Q: The target is an HNH homing endonuclease.

Target sequence: MIETWKPIPNYEDKYEISDLGNIRSITRQARTKGNSTRTIQGKLLKQQINHRGYSIIGLSTGKSVKTFTVHQLVGLAFIPNFIKGTQLNHIDGNKQNNALTNLESSDSSHNQLHAVRTGLKTKSGKSRFNNVTFVKNPRAKKKWAASIRHAGKSSYGWKTFDTEEQAAKHVDKLLDSIGDTERNRNFP

Starting minibinder: DDFDFPLAELGVDFGEFEMGLDGFADLLSALPSSRARRAAWRYFADYFDLDEDSEFYAIYRRLR

Predicted structure:
Amino acid sequence: MIETWKPIPNYEDKYEISDLGNIRSITRQARTKGNSTRTIQGKLLKQQINHRGYSIIGLSTGKSVKTFTVHQLVGLAFIPNFIKGTQLNHIDGNKQNNALTNLESSDSSHNQLHAVRTGLKTKSGKSRFNNVTFVKNPRAKKKWAASIRHAGKSSYGWKTFDTEEQAAKHVDKLLDSIGDTERNRNFP
Amino acid sequence: DDFDFPLAELGVDFGEFEMGLDGFADLLSALPSSRARRAAWRYFADYFDLDEDSEFYAIYRRLR
Repeated sequence: MIETWKPIPNYEDKYEISDLGNIRSITRQARTKGNSTRTIQGKLLKQQINHRGYSIIGLSTGKSVKTFTVHQLVGLAFIPNFIKGTQLNHIDGNKQNNALTNLESSDSSHNQLHAVRTGLKTKSGKSRFNNVTFVKNPRAKKKWAASIRHAGKSSYGWKTFDTEEQAAKHVDKLLDSIGDTERNRNFP
Repeated sequence: DDFDFPLAELGVDFGEFEMGLDGFADLLSALPSSRARRAAWRYFADYFDLDEDSEFYAIYRRLR
């Protein structure tokens, strides 16, 4: 399969996105302070994952920085007449698989109903998942903690994660590892 | 290098974050130390593909 690259709208002089969801800067000329120019070599850009599990990327002009979800950029570049902000679902459920072929449009009411139907709505506080809590320390690298009660410890297997979903999966793994068949899983 | 800048407090994790030069200056001025400002610069530069020719770096140098 041949990977197809298109300019990112409003960033045509700096950035391209592929139909596989890869993002790169392009080789380009930049003016230096000495009245000369230099070639800035293009490169594949590293993506991050936000707290909801979506791939995100930070892009810049000379005077602003802005974060985008990668699937929205794929929509903007590849879907004719794409309206910015149109909801896009990941067909395989993997929020990090942003290939054009893995994206389908839906409205926001559809996405809300899906969350309710799966039982993933939060009970209260900082997380919608069992045994997942928000880490309040501003210096912490990872904001979502998972642990279970086991063997007299209230925080057995405590570990932090970048996303609620990752923490919730760890809770299920911990329960499996101790052979617990009684407590509900976050992902049955 | 251990310092994790919590962009979630600025709304970055929802795909709606946007910041200009003035906003970056405000962010750095709100941080408690030079160490925090250096960590923030390093994180922003890596995340937003910035280099030392950028006006964002000039602000960091002024406020560090």

A: Every structure and outcome here is predicted; none comes from a binding measurement.

Q: What does the binder mutation F48L do?

A: F48, in helix 3, rests against target G58, V65 and K66, with a backbone hydrogen bond to S60. The design comes out behind the start, our reference, in the prediction. It has no reliable pose; the smaller leucine may cover this strand surface poorly.

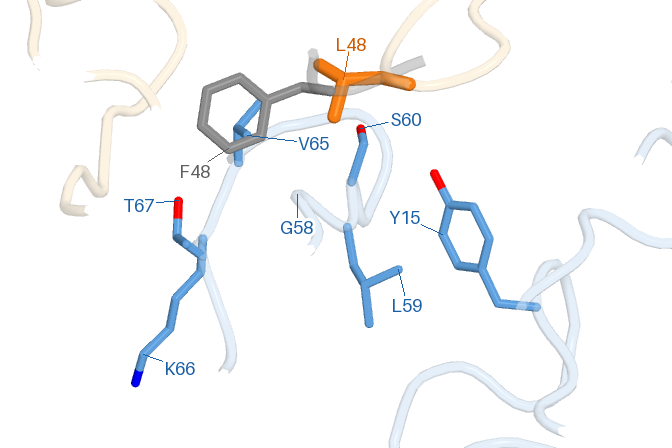
F48L near target G58, V65 and K66, with the old side chain gray, the new one orange and target residues blue. Throughout, dashed lines are the polar contacts of just the one model drawn; only those that persist from model to model count as bonds in the text.

Q: What about D4I?

A: Binder loop residue D4 has no lasting target contact. The prediction is about level. The pose shifts and binder F44 meets target V65, but isoleucine finds no steady partner either, which may explain the tie.

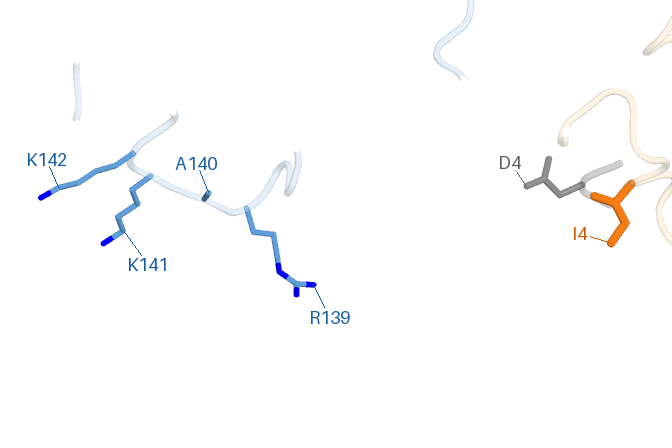
D4I with target residues R139 to K142.

Q: And M19L/F48L?

A: M19, in the binder's strand, pairs backbone to backbone with target V65, which binder F48 also covers. This design falls far behind, with no dependable pose. The drop exceeds that of F48L alone, suggesting an added cost from M19L in this combination.

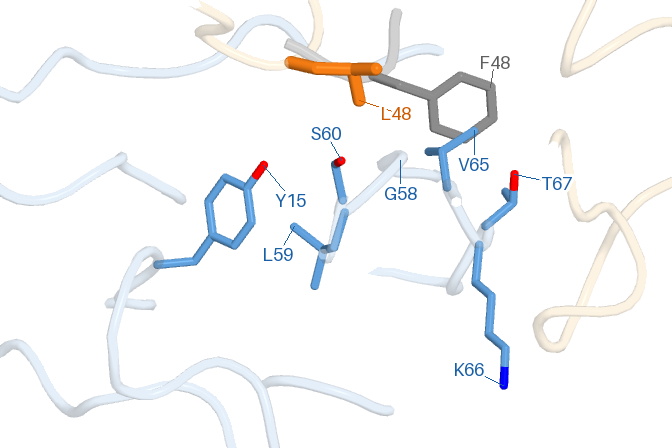
F48L, from the paired mutations, near target G58, V65 and K66.

Q: How does E9A/M19F fare?

A: Binder E9, in helix 1, grazes target P138, while M19 makes its backbone bond to target V65. The pair comes out behind. In a shifted pose, F19 keeps that bond and also leans on V65, while A9 has no steady contact. These contacts don't explain the loss.

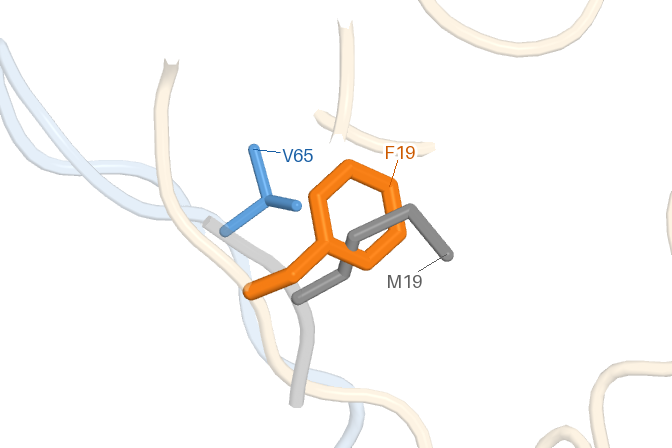
M19F beside target V65.

Q: What happens with A8D?

A: A8, in binder helix 1, makes no consistent contact with the target. The design draws roughly even, so the start remains the reference. Although the pose moves, aspartate also lacks a partner, so its charge probably matters little.

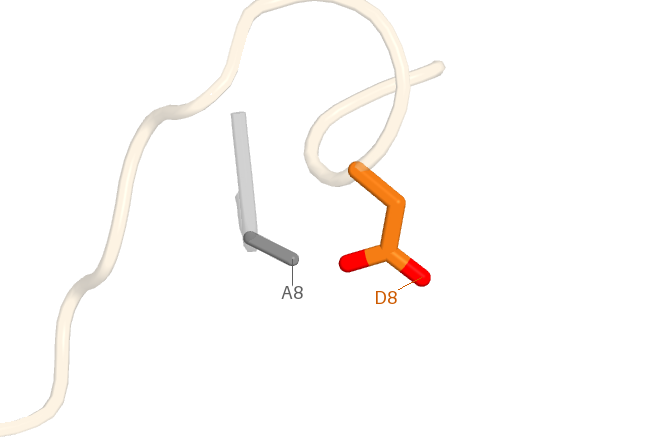
A8D, with the old binder laid onto the new pose and no target residue near enough to draw.

Q: And D4G/G15N?

A: Both sit in binder loops: D4 has no steady partner, and G15 brushes target T67. This design comes out ahead and becomes the reference. G4 stays unengaged, N15 lightly touches target N50, R52, I56 and T67, and the shifted pose brings binder F44 against target V65. That packing also appears with D4I, without benefit. Altered loop flexibility or asparagine's reach could help, but neither mutation is isolated.

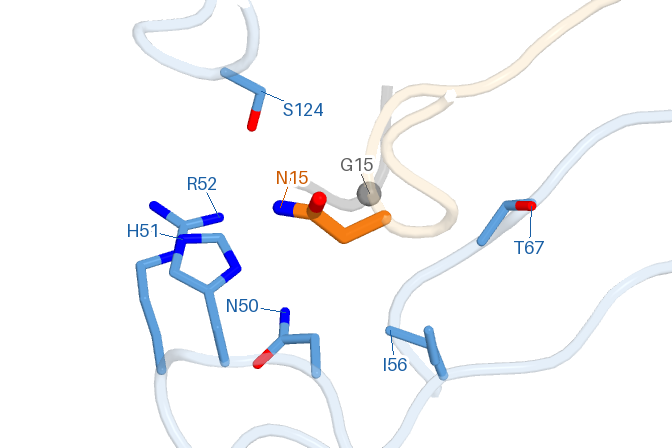
G15N near target N50, R52, I56 and T67, with the old binder laid onto the new pose.

Q: What does N15T/Y47E do?

A: Binder N15 has those light contacts, and Y47, in helix 3, lies against target Q48, I57 and G58. The prediction puts the pair behind. The pose shifts, T15 hydrogen-bonds to target N50 and T67, and binder F17 and F48 also gain contact with T67. E47 makes just a backbone bond to target G58. Losing the tyrosine's packing may outweigh the new bonds, though either mutation could be responsible.

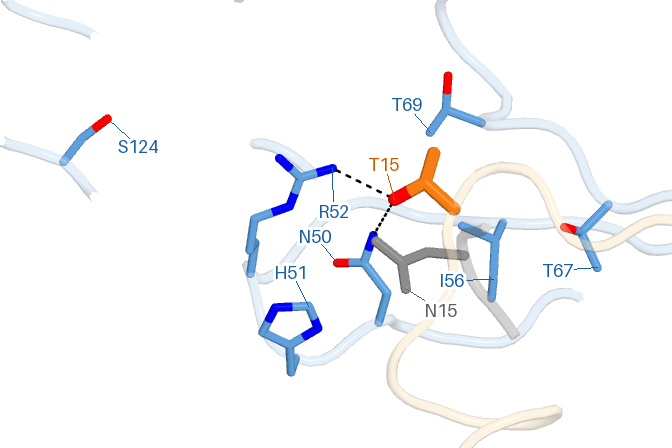
N15T near target N50, I56 and T67.

Q: What about F17I?

A: Binder loop residue F17 bonds backbone to backbone with target T67. The result is essentially a tie. Isoleucine keeps the bond, plausibly because it needs no particular side chain. As the pose adjusts, binder N15 gains a hydrogen bond to target H51, while binder D49 and L50 lose their contacts with target Y15 and V65, respectively.

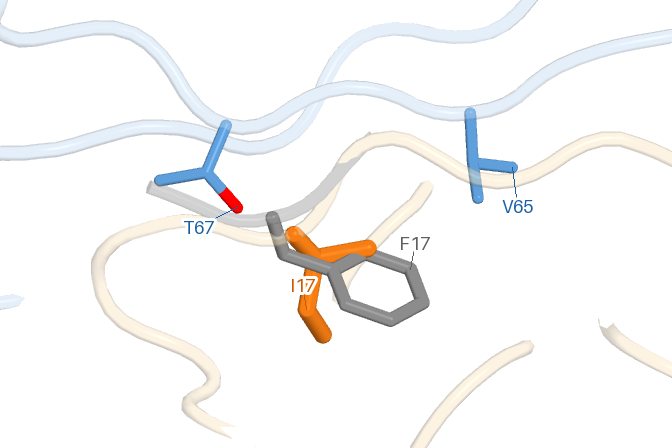
F17I beside target V65 and T67.

Q: And F56E?

A: F56, in binder helix 4, covers target K63, S64 and V65. The design lands far behind, and no trustworthy pose emerges. Glutamate might seem suited to a nearby lysine, but this patch probably needs the ring's broad nonpolar surface.

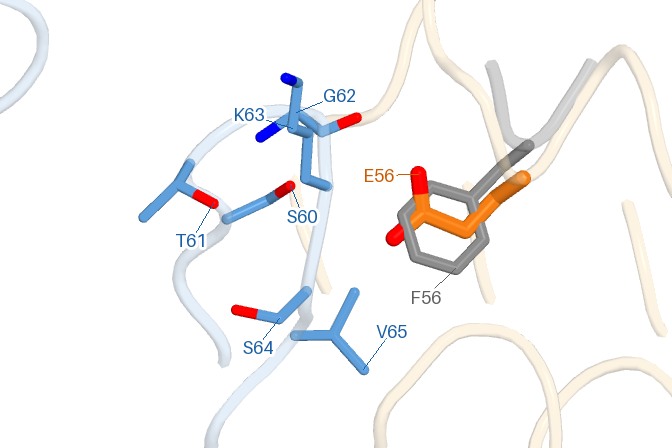
F56E near target K63, S64 and V65.

Q: How does D1H/E55L do?

A: D1, at the binder's tip, has no stable contact, and E55, in helix 4, skims target G62 and K63. This pair also comes out far behind. It has no reliable pose, and such faint original contacts don't explain why.

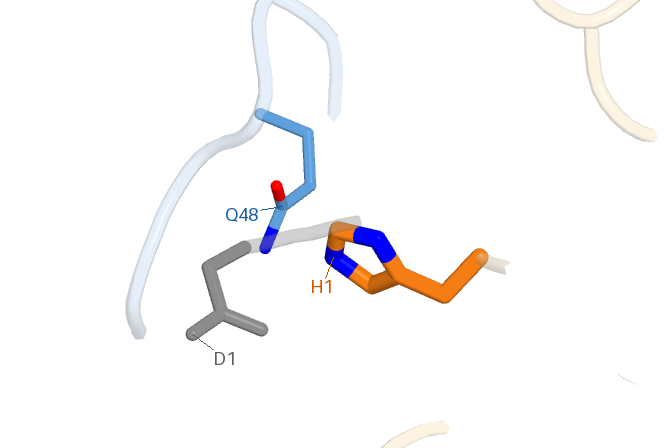
D1H near target Q48, with the variant laid onto the earlier design's pose.

Q: What happens with L10F/Y47Q?

A: Binder L10, in helix 1, grazes target F134, and Y47 rests on target Q48, I57 and G58. The design stays about level. In a shifted pose, F10 meets target V135 and N137 and makes a backbone hydrogen bond to W158, while Q47 only brushes target Q48 and G58. Binder F17 also settles against target V65. Gains elsewhere may offset the packing lost at 47.

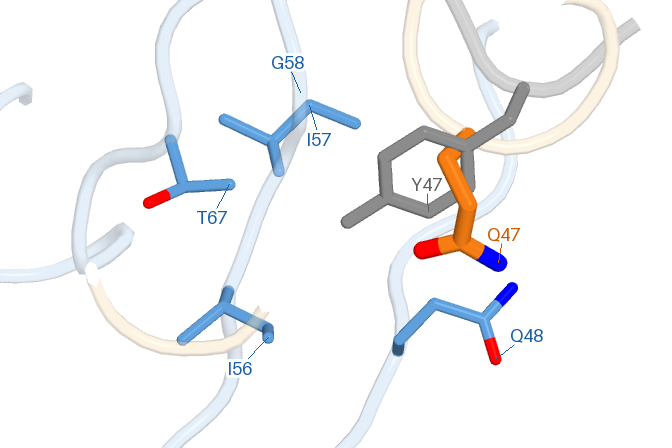
Y47Q near target Q48, I57 and G58.

Q: And F17I/Y47R?

A: Binder F17 has its backbone bond to target T67, and Y47 its packing against target Q48, I57 and G58. The pair moves ahead in the prediction and becomes the reference. The pose shifts, I17 keeps its bond, R47 lies along target Q48 and hydrogen-bonds to it, and binder N15 presses against target I56. Since F17I alone ties, Y47R is the likelier contributor, perhaps because arginine combines a long packing surface with hydrogen-bond donors. It may still depend on I17.

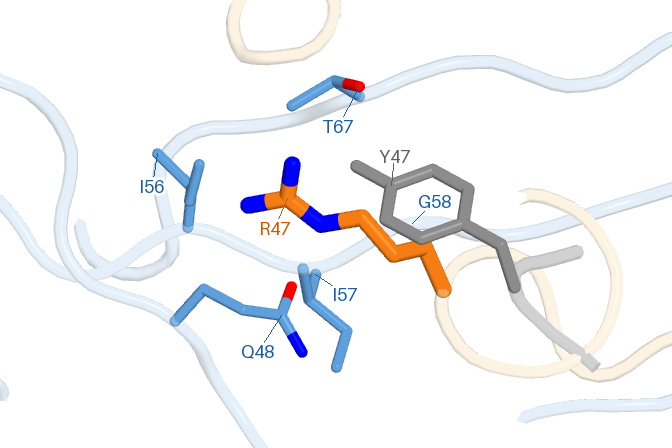
Y47R near target Q48, G58 and T67.

Q: What about V12I/N15Q?

A: In the binder's loop, V12 now contacts target W158, and N15 sits against target N50 and I56. Neither this design nor the reference has a clear lead. I12 retains W158, while Q15 keeps N50 and trades I56 for hydrogen bonds to target H51. Binder I17 adds a bond to target T67. These conservative changes seem to swap comparable interactions.

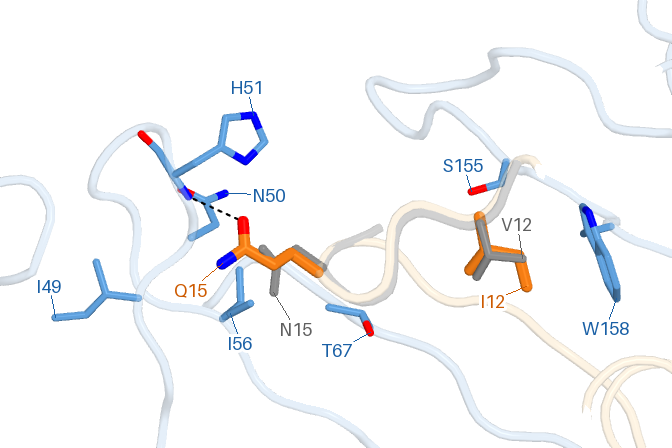
V12I/N15Q with target N50, H51, I56 and W158.

Q: How does E16Q/L50N fare?

A: Both are binder loop positions. E16 forms a salt bridge with target R149, touches K153 and hydrogen-bonds to S154; L50 leans on target V65. The prediction hardly changes. Q16 only skims target H51 and T67, and binder N50 hydrogen-bonds to target S60. Binder E55 gains packing against target K63, while binder F48 loses its contacts with target S60 and K66. Why those losses cost so little is unclear.

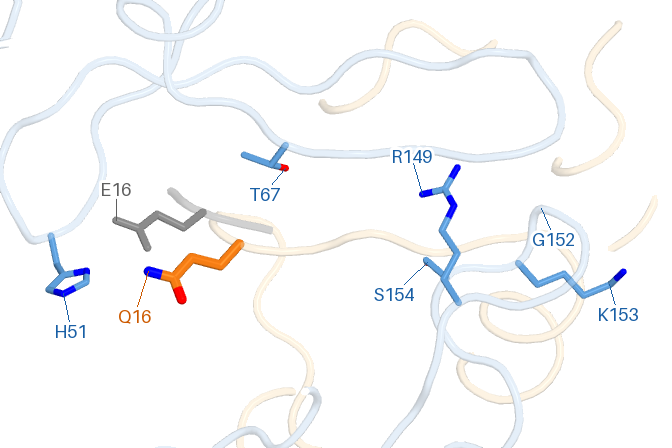
E16Q with target H51, T67, R149, K153 and S154.

Q: And F14V?

A: Binder loop residue F14 makes only glancing contact with target T67. The design comes out ahead, and the mutation is kept. Valine touches T67 just as lightly, but binder I17 and R47 gain hydrogen bonds to it. The smaller side chain may help indirectly, by letting nearby residues settle against the target strand.

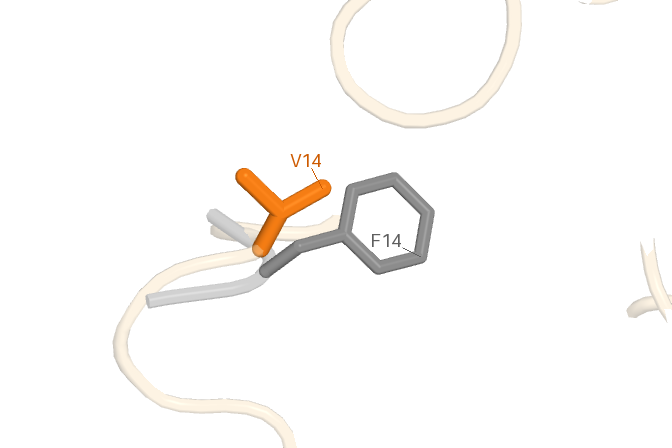
F14V, with no target residue close enough to draw.

Q: Which design is best overall?

A: The one carrying D4G/F14V/G15N/F17I/Y47R, which is predicted to be far ahead of the start and has a confidently modelled interface.

Its sequence: DDFGFPLAELGVDVNEIEMGLDGFADLLSALPSSRARRAAWRYFADRFDLDEDSEFYAIYRRLR

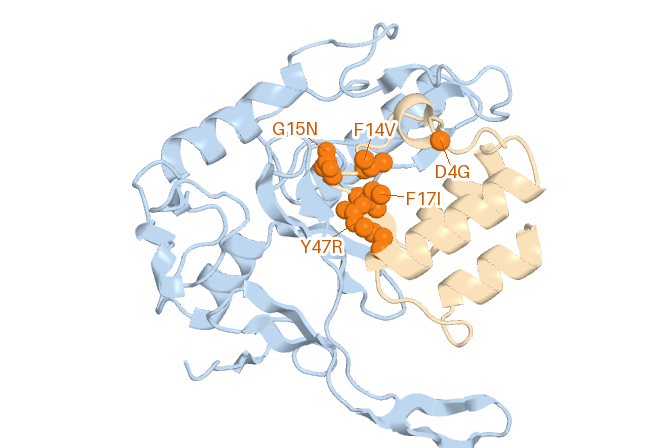
The whole final complex, with the target pale blue, the binder pale orange and side chains that differ from the start as orange spheres.

Q: What does this target want from a binder?

A: The predictions favor backbone pairing from binder positions 17, 19 and 21 to target T67, V65 and K63, with aromatic side chains at binder 48 and 56 covering the surface around V65. Binder F44 and L50 join that patch, though 50 can tolerate asparagine. Acidic binder residues E18, D46 and D49 meet target K66, K46 and K43, and binder D51 and D53 meet target R38, although no mutation tests these salt bridges.

The predictions also favor valine at binder 14, asparagine at 15 together with glycine at 4, and arginine at 47, reaching target Q48 and T67, together with isoleucine at 17. They disfavor leucine at 48 and especially glutamate at 56. E9A/M19F, N15T/Y47E and, more strongly, D1H/E55L are disfavored as pairs, with no single mutation shown to be the cause.